# Side-chain changes in a minibinder against a Tenacibaculum Rieske protein

The target, a Rieske domain-containing protein from Tenacibaculum, or possibly one domain of it: MKKVIVILFAILLYNCTDTNDDNNCFLGVVLNETVNLSNPQFINIQVPGGHTIANIGGRNIIIIRNNTSSFKAFDLQCPERNCTTPMTFDGLKLICPCTNKEYNSLNGSPIDGEGCFALEYNVIQVSNSALQISR

The starting design, a 90-residue minibinder: SARRKRNLTANFEMWLAYKAENERFYPQLRKRAAELRRELAAAGGSTSPETQAKAEELAAIELMLEQEPQFFQAMDGYEQELRERMARMQ

Predicted complex (target, then binder):
């Protein structure tokens, strides 16, 4: 009885450490910024599939309107960090110009490979005209 | 490798779910647009903050509806791209 309880507790501890650390290649990135959706630079994210690129908190960030009510945000630095040119976006994927690696714009995962994810920021719409972008 | 194939399949399934989610949203937009048109017509052209807000919401929805064919055409193209990649991997 007591040995089974210890094993279950150890399993729970493994689950607590499963935070995608093996796929996170961006250490020490901290961001907490609010953007004003009424700014004309965000006109393209008024429709699903629209995107804009902006400097936010000193980082190059793409904001994508996912659907009628939600947004995604990714850092444009190539996840392996061996490229100084920002990634491009084609509507499905982020593409590192140095490696030609491709990352899913829904969650940052490599499309048909392994390794680093594109860095996704948390996006919360805090009012009709404001997004909070954080990490 | 088998892991590469699993990752590509997971990405494809995620894209299909995303497409299906958006297919559900557009009928809701049409319903909301119809409601707003009725409410604005009932207001008889009066100008109030409430009426202006409804007109702005309707304009935003109509822009989304105008772009709907292009959005789904792009999504269908991306779906086909992923299907072709999976076929090459067997």
């Amino acid at each position: 009885m007591k040995k089974v309880i210890v094993i279950l507790f150890a399993i729970l501890l493994y689950n607590c450490t499963d935070t995608n650390d093996d796929n996170n290649c961006f250490l020490g990135v901290v961001l907490n910024e609010t953007v004003n959706l009424s700014n004309p630079q965000f006109i393209n994210i008024q429709v699903p599939g629209g995107h804009t690129i902006a400097n936010i908190g000193g980082r190059n960030i793409i904001i994508i309107r996912n659907n009628t009510s939600s947004f995604k945000a990714f850092d444009l630095q190539c996840p392996e960090r061996n490229c100084t040119t920002p990634m491009t976006f084609d509507g499905l994927k982020l593409i590192c110009p140095c490696t030609n690696k491709e990352y899913n714009s829904l969650n940052g995962s490599p499309i048909d490979g392994e390794g680093c994810f594109a860095l996704e920021y948390n996006v919360i719409q805090v009012s009709n005209s404001a997004l909070q972008i954080s990490r | 490798s088998a892991r590469r194939k699993r990752n590509l399949t997971a990405n494809f399934e995620m894209w299909l779910a995303y497409k299906a989610e958006n297919e559900r949203f557009y009928p809701q937009l049409r319903k909301r647009a119809a409601e707003l048109r009725r409410e604005l017509a009932a207001a008889g052209g009066s100008t109030s903050p409430e009426t202006q807000a409804k007109a702005e919401e309707l304009a935003a929805i109509e822009l989304m509806l105008e772009q709907e064919p292009q959005f789904f055409q792009a999504m269908d193209g991306y779906e086909q791209e992923l299907r072709e990649r999976m076929a090459r991997m067997q």

Two binder helices lay across a site made of strands and loops. Helix 1 ran from target Asp112 and Glu114, past Asn104 and Leu106, to Asn66, Asn67 and Thr68. Helix 2 reached from target Val47 and Pro48 to Leu92, Lys93 and Glu102. All structures and binding effects described here were predicted by computation, not measured in a laboratory.

Each trial mutated the current lead, meaning the best binder so far, and was compared with it.

## Both helices and the surface around target Leu92

Trial 1 combined Asn7→Leu/Met64→Leu/Tyr78→Arg. Asn7 had hydrogen-bonded to the backbone of target Gly113, and Met64 had rested against target Pro48 and Thr68. Tyr78 had covered target Gly91 and Leu92 while bonding to the Asp90 backbone. Computed binding went down sharply. The binder shifted, and Arg78 paired with target Glu102 but also approached the positive Lys93. Leu7 met target Gly113 and Phe117, while Leu64 kept only Pro48. Charge repulsion may have contributed, although no single mutation could be blamed.

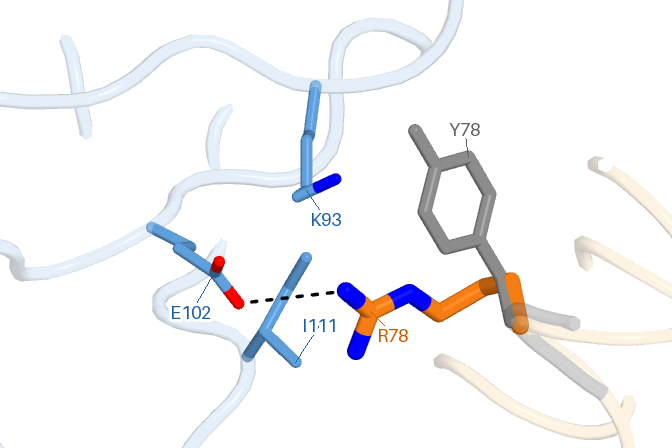
Tyr78→Arg near target Lys93, Glu102 and Ile111, with the old binder laid onto the new pose, the old side chain gray, the new one orange and target residues blue. Dashes in these pictures mark polar contacts in a single prediction; the description keeps to bonds found in a majority of the models.

Trial 2 made Asn7→His/Trp15→Val/Leu82→Met. Asn7 had bonded to target Gly113, Trp15 had lain against target Leu92 and Leu106, and Leu82 had also touched Leu92. Predicted affinity was far lower. The binder could not be placed reliably, so its new contacts were unknown. Disturbing two nonpolar neighbors of target Leu92 at once was one possible cause.

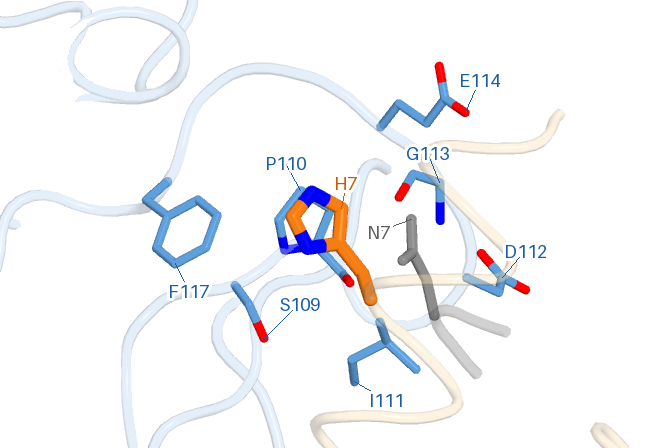
Asn7→His, overlaid on the earlier pose, near target Asp112, Gly113, Glu114 and Phe117.

In trial 3, Arg3→Tyr/Trp15→Ile/Glu21→Leu replaced a salt bridge partner of target Glu114, the ring against target Leu92 and Leu106, and a residue that grazed target Asn67. The set was computed to be strongly unfavorable. Again no dependable pose emerged. Like the previous set, it put a smaller, β-branched residue at position 15, which may have suited both helix and patch poorly, but the accompanying mutations left the cause open.

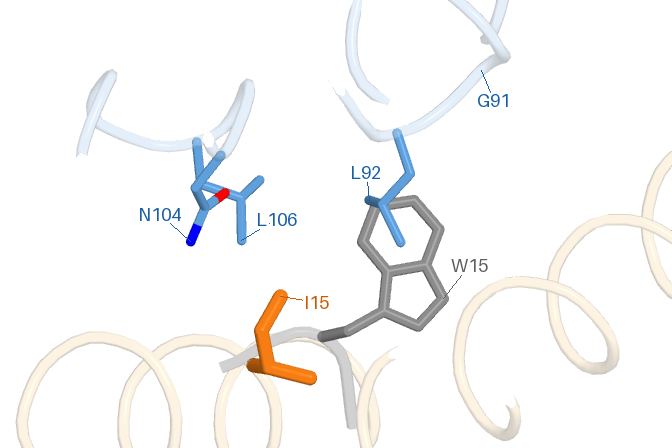
Trp15→Ile beside target Gly91, Leu92, Asn104 and Leu106.

## Polar contacts along the helices

Trial 4 introduced Tyr18→Glu into what was still the starting design. The tyrosine had leaned on target Asn66 and Leu106 and hydrogen-bonded to the Asn66 backbone. Computed binding went up, and the variant became the current lead. Glu18 kept both neighbors and formed hydrogen bonds with target Asn66 and Asn67, while binder Tyr26 gained contact with target Thr68. A carboxylate readily accepts hydrogen bonds from asparagine amides, which probably explained the gain.

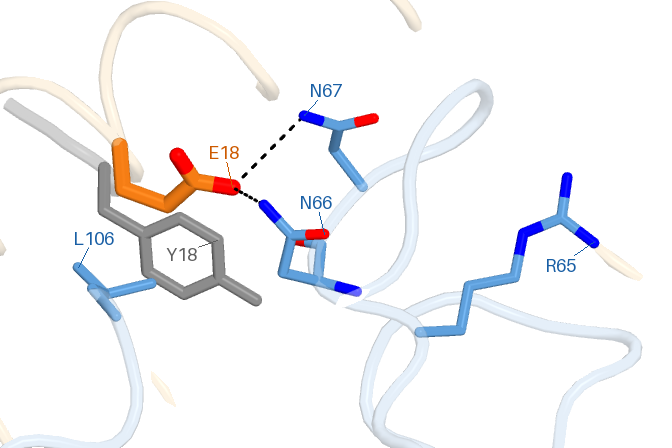
Tyr18→Glu with target Arg65, Asn66, Asn67 and Leu106.

Trial 5, Glu81→Asp, shortened a helix 2 residue that formed a salt bridge with target Lys93 and sat near the negative target Asp90. The mutation was predicted to be deleterious. Asp81 made no lasting contact with the target. It carried the same charge, but with one methylene fewer it apparently could not reach the lysine.

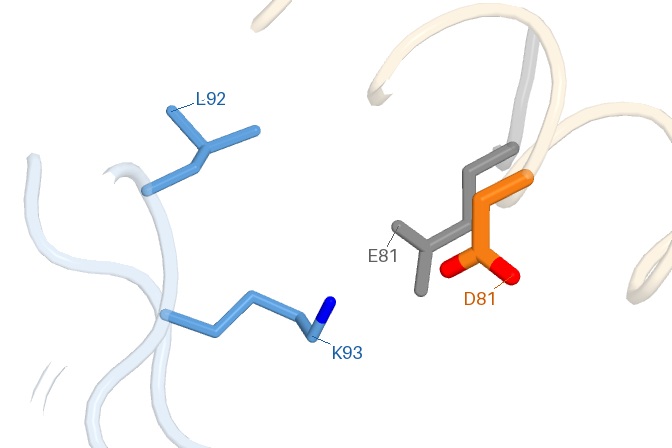
Glu81→Asp near target Leu92 and Lys93.

Trial 6 tested Asn11→Arg. On helix 1, Asn11 had nestled against target Asn104 and Ile111, hydrogen-bonding to Asn104, Ser109 and the backbone of Pro110 and Ile111. Predicted affinity fell steeply. With no trustworthy pose, contacts could not explain the result, though a long, positive side chain may have been hard to accommodate close to target Lys93.

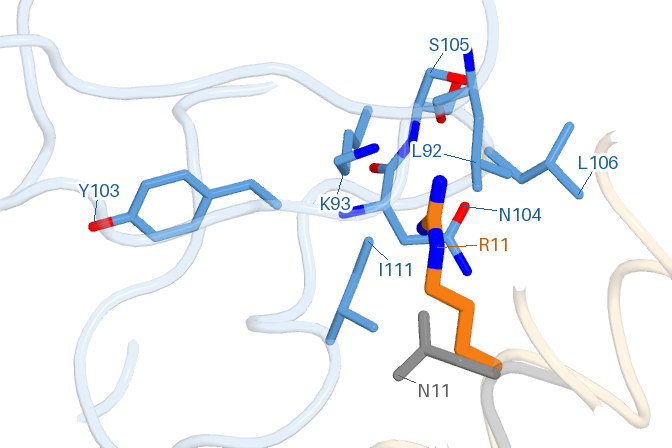
Asn11→Arg, overlaid on the earlier pose, among target Leu92, Lys93, Asn104 and Ile111.

## Across target Pro48, Asn67 and Leu106

Trial 7 changed helix 2 with Leu63→Gly/Gln67→Val/Phe71→Leu. Binder Leu63 and Gln67 had touched target Val47, and Phe71 had covered target Pro48 and Gly49. The combination was computed to be highly unfavorable. Its position on the target was uncertain. Smaller side chains offered less surface for packing, and glycine tends to loosen a helix, so either effect could have mattered.

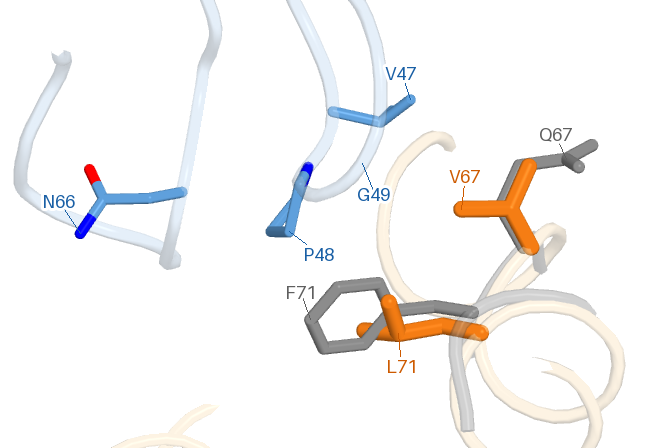
Phe71→Leu and Gln67→Val, overlaid on the earlier pose, near target Val47, Pro48, Gly49 and Asn66.

Trial 8, Glu18→Pro, replaced the glutamate bonded to target Asn66 and Asn67. Computed binding dropped far below that of the current lead. No reliable complex was obtained. Proline lacks both a carboxylate and a backbone amide hydrogen, so it probably disrupted helix 1 as well as removing those bonds.

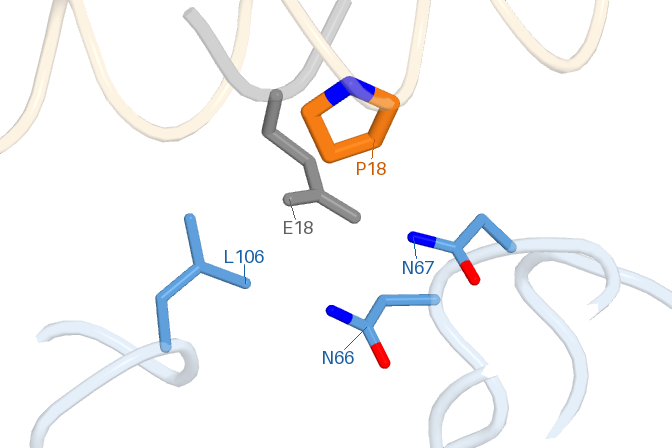
Glu18→Pro beside target Asn66, Asn67 and Leu106.

Trial 9 brought together Glu18→Ser/Phe25→Asn/Tyr78→Val. Glu18 had bonded to the same target asparagines, Phe25 had rested on target Asn67 and Thr68, and Tyr78 on target Gly91 and Leu92. The set was predicted to be neutral and was not kept. Ser18 only brushed the target, but Asn25 hydrogen-bonded to target Thr68, Val78 retained target Leu92, and binder Glu21 gained a bond to target Asn67. Gains and losses may have cancelled.

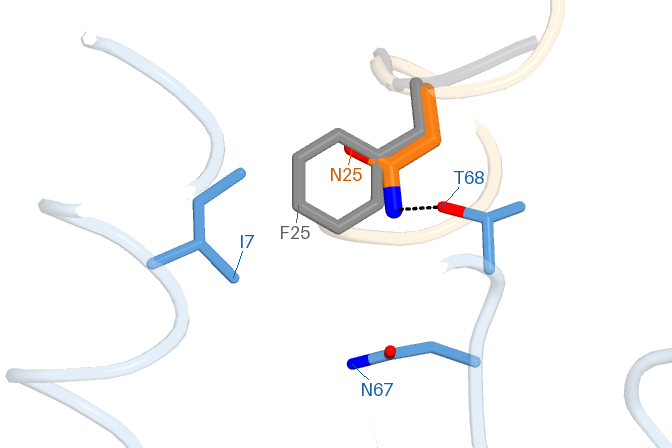
Phe25→Asn near target Asn67 and Thr68, with the old binder laid onto the new pose.

In trial 10, Glu18→Gln exchanged the carboxylate facing target Asn66 and Asn67 for an amide of similar size. Predicted affinity was lower. Gln18 still touched target Leu106 and bonded to Asn66, but no longer to Asn67. This close comparison suggested that glutamate's advantage lay in engaging both asparagines.

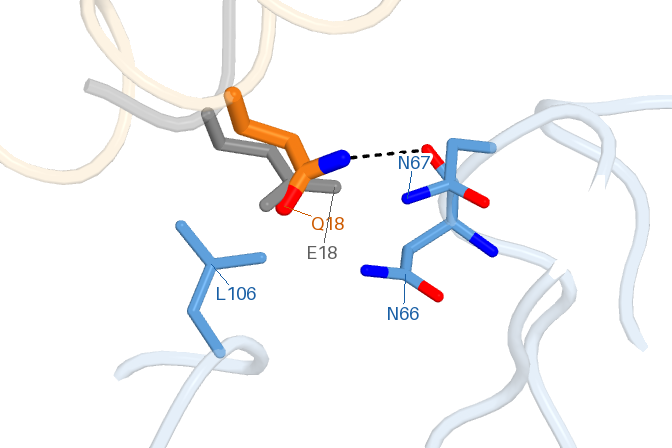
Glu18→Gln with target Asn66, Asn67 and Leu106.

Trial 11 made Trp15→His, changing the ring that lay against target Leu92 and Leu106. The mutation was predicted to be severely deleterious. His15 reached only Leu92, while binder Glu18 and Tyr78 lost their packing against target Asn66 and Gly91, respectively. The smaller, more polar imidazole was probably a poor partner for a patch of leucines.

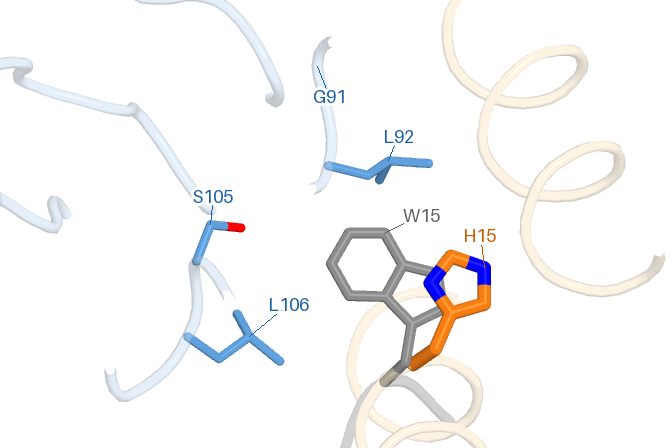
Trp15→His near target Gly91, Leu92, Ser105 and Leu106.

Trial 12 made Phe25→Gln, changing the ring that lay against target Asn67 and Thr68. Computed binding went up greatly, and this variant, which also carried Glu18, became the current lead. Gln25 preserved that packing and hydrogen-bonded to target Asn67, Thr68 and Ser69, including the Thr68 backbone. Binder Tyr26 also reached target Pro48. An amide can both donate and accept hydrogen bonds, so it likely satisfied polar groups that the phenyl ring had merely covered.

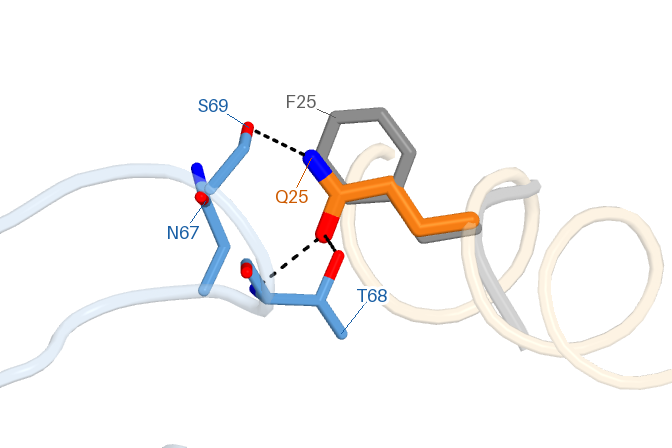
Phe25→Gln beside target Asn67, Thr68 and Ser69.

## The periphery and the Leu92 patch

Trial 13, Lys31→Val, altered a helix 1 residue with no persistent target contact. Predicted affinity was essentially unchanged, and the lysine stayed. Val31 did not engage the target either, which was presumably why losing the charge mattered little.

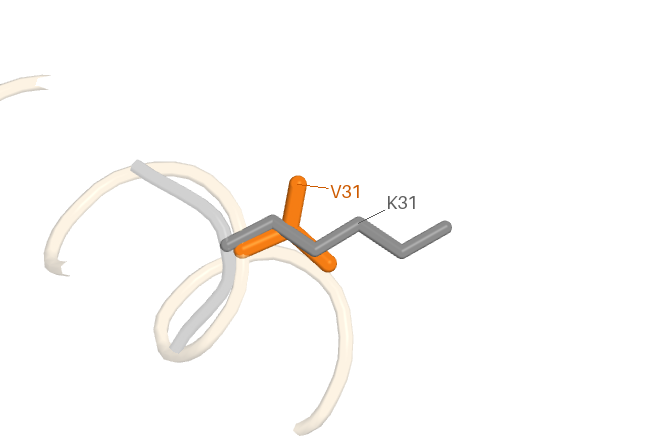
Lys31→Val, with no target residue close enough to draw.

Trial 14, Met75→Leu, altered a similarly unengaged residue on helix 2. It was predicted to be neutral, leaving the current lead in place. Leu75 likewise stayed clear of the target. Binder Arg4 lost its hydrogen bond to the backbone of target Asp112, apparently at little cost.

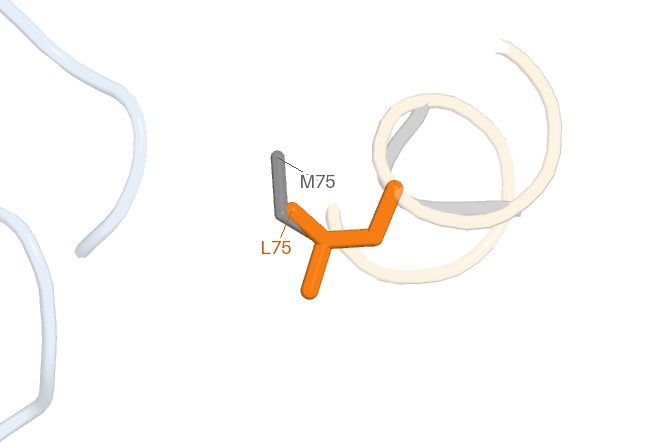
Met75→Leu, with no target residue near enough to appear.

Trial 15 combined Trp15→Phe/Gln67→Thr/Met75→Leu. In the current lead, Trp15 touched target Leu92, binder Gln67 grazed target Val47, and Met75 had no regular partner. The set was computed to be favorable, and all three mutations were carried forward. Each new residue made much the same contacts as its predecessor, while binder Asn11 gained a bond to the backbone of target Pro110. These small differences did not clearly explain the gain. Leu75 alone had been neutral, and the effects of Phe15 and Thr67 could not be separated.

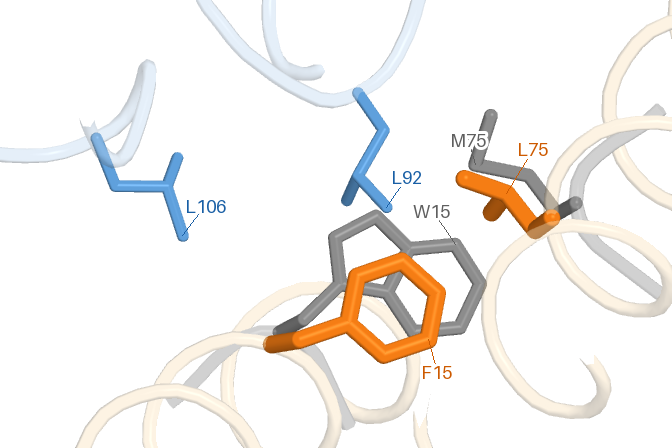
Trp15→Phe and Met75→Leu, shown with target Leu92 and Leu106.

## Facing target Asn104 and Thr68

In trial 16, Asn11→Trp replaced the amide bonded to target Asn104, Ser109, Pro110 and Ile111. Computed binding held about level, and the mutation was not adopted. Trp11 kept a hydrogen bond to target Asn104 and spread over Leu92, Lys93 and Ile111, while binder Leu8 lost contacts with target Ile111 and Asp112. New packing may have offset the lost bonds. Room for so large a ring suggested that size alone had not been arginine's problem, although the lead had changed since then.

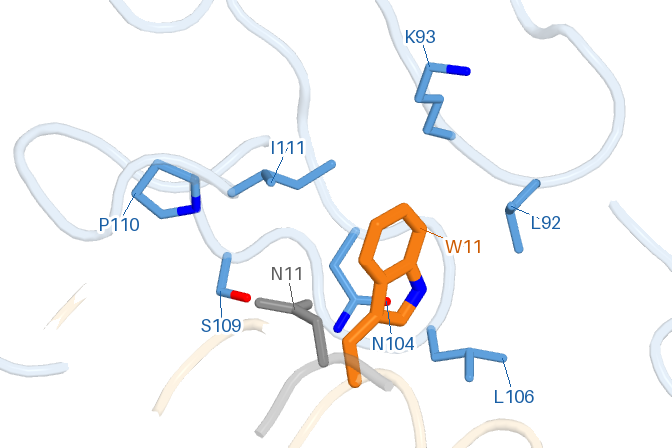
Asn11→Trp among target Leu92, Lys93, Asn104, Ser109 and Ile111.

Trial 17 tested Leu29→Asn, where the helix 1 leucine had touched target Thr68. The effect was predicted to be neutral, so Leu29 remained. Asn29 kept the contact and added a hydrogen bond, but binder Tyr26 lost touch with that threonine. A new hydrogen bond may bring little when it replaces bonds to water and costs a neighbor its packing.

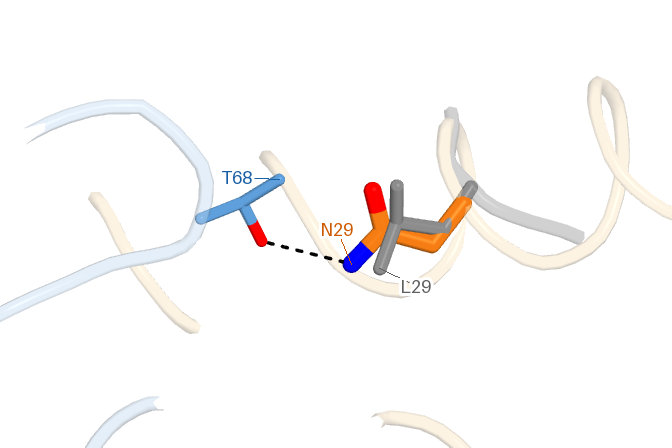
Leu29→Asn next to target Thr68.

Trial 18, Met64→Ile, changed a helix 2 residue lying against target Val47, Pro48 and Thr68. Predicted affinity stayed about the same, and methionine was retained. Ile64 kept Val47 and Pro48 but not Thr68, and binder Tyr26 lost its contact with target Pro48. Nonpolar cover from either side chain seemed sufficient.

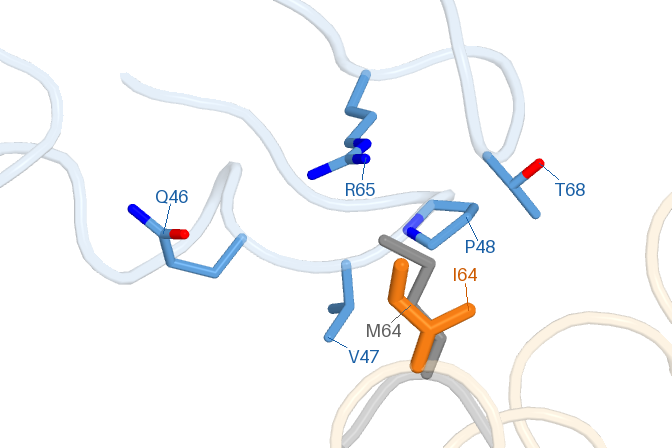
Met64→Ile near target Val47, Pro48 and Thr68.

Trial 19 made Asn11→Val, at the residue that hydrogen-bonded to target Asn104, Ser109 and the adjoining loop backbone. Computed binding showed no clear change, and Asn11 stayed. Val11 lay against target Asn104 and Ile111 without those bonds, and binder Leu8 again lost contacts with target Ile111 and Asp112. The asparagine's bonds thus appeared to offer little net advantage over simple packing.

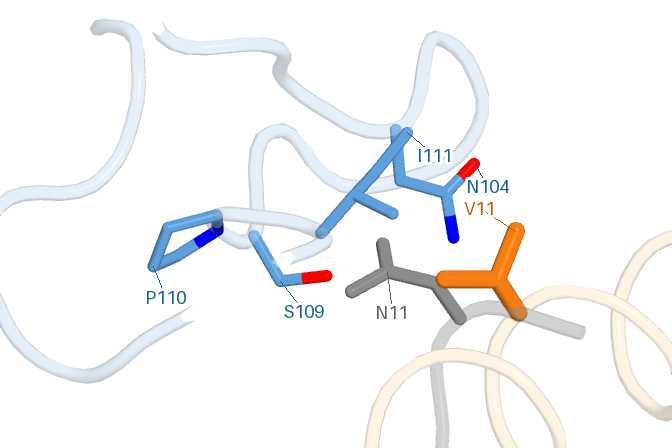
Asn11→Val beside target Asn104, Ser109, Pro110 and Ile111.

## The whole interface

The best design overall came from trial 15 and carried Trp15→Phe/Tyr18→Glu/Phe25→Gln/Gln67→Thr/Met75→Leu. Its predicted affinity was far higher than that of the start, and its interface was modelled with confidence.

Its sequence: SARRKRNLTANFEMFLAEKAENERQYPQLRKRAAELRRELAAAGGSTSPETQAKAEELAAIELMLETEPQFFQALDGYEQELRERMARMQ

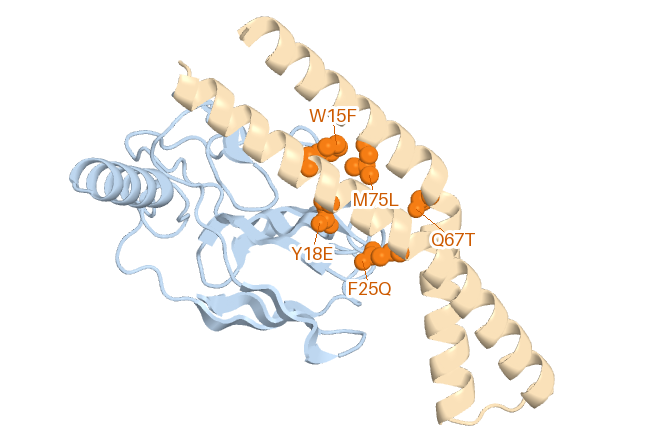
The final complex, with the target pale blue, the binder pale orange and side chains that differ from the start as orange spheres.

The predictions favored polar partners for the target stretch from Asn66 to Ser69: glutamine at binder position 25 above all, and glutamate at 18. Against target Leu92 they favored a hydrophobic aromatic ring at 15, either phenylalanine or tryptophan, and beside target Lys93 the reach of glutamate at 81. Binder Leu63, Phe71, Tyr78 and Leu82 supplied further packing but were changed only in combinations. Positions 11, 29, 31, 64 and 75 tolerated at least one uncharged alternative.

The predictions argued against arginine at 11, histidine at 15, proline or glutamine at 18, and aspartate at 81. Less certainly, because other mutations came with them, they also disfavored β-branched residues at 15, arginine at 78, and smaller side chains across the surface covering target Val47 to Gly49.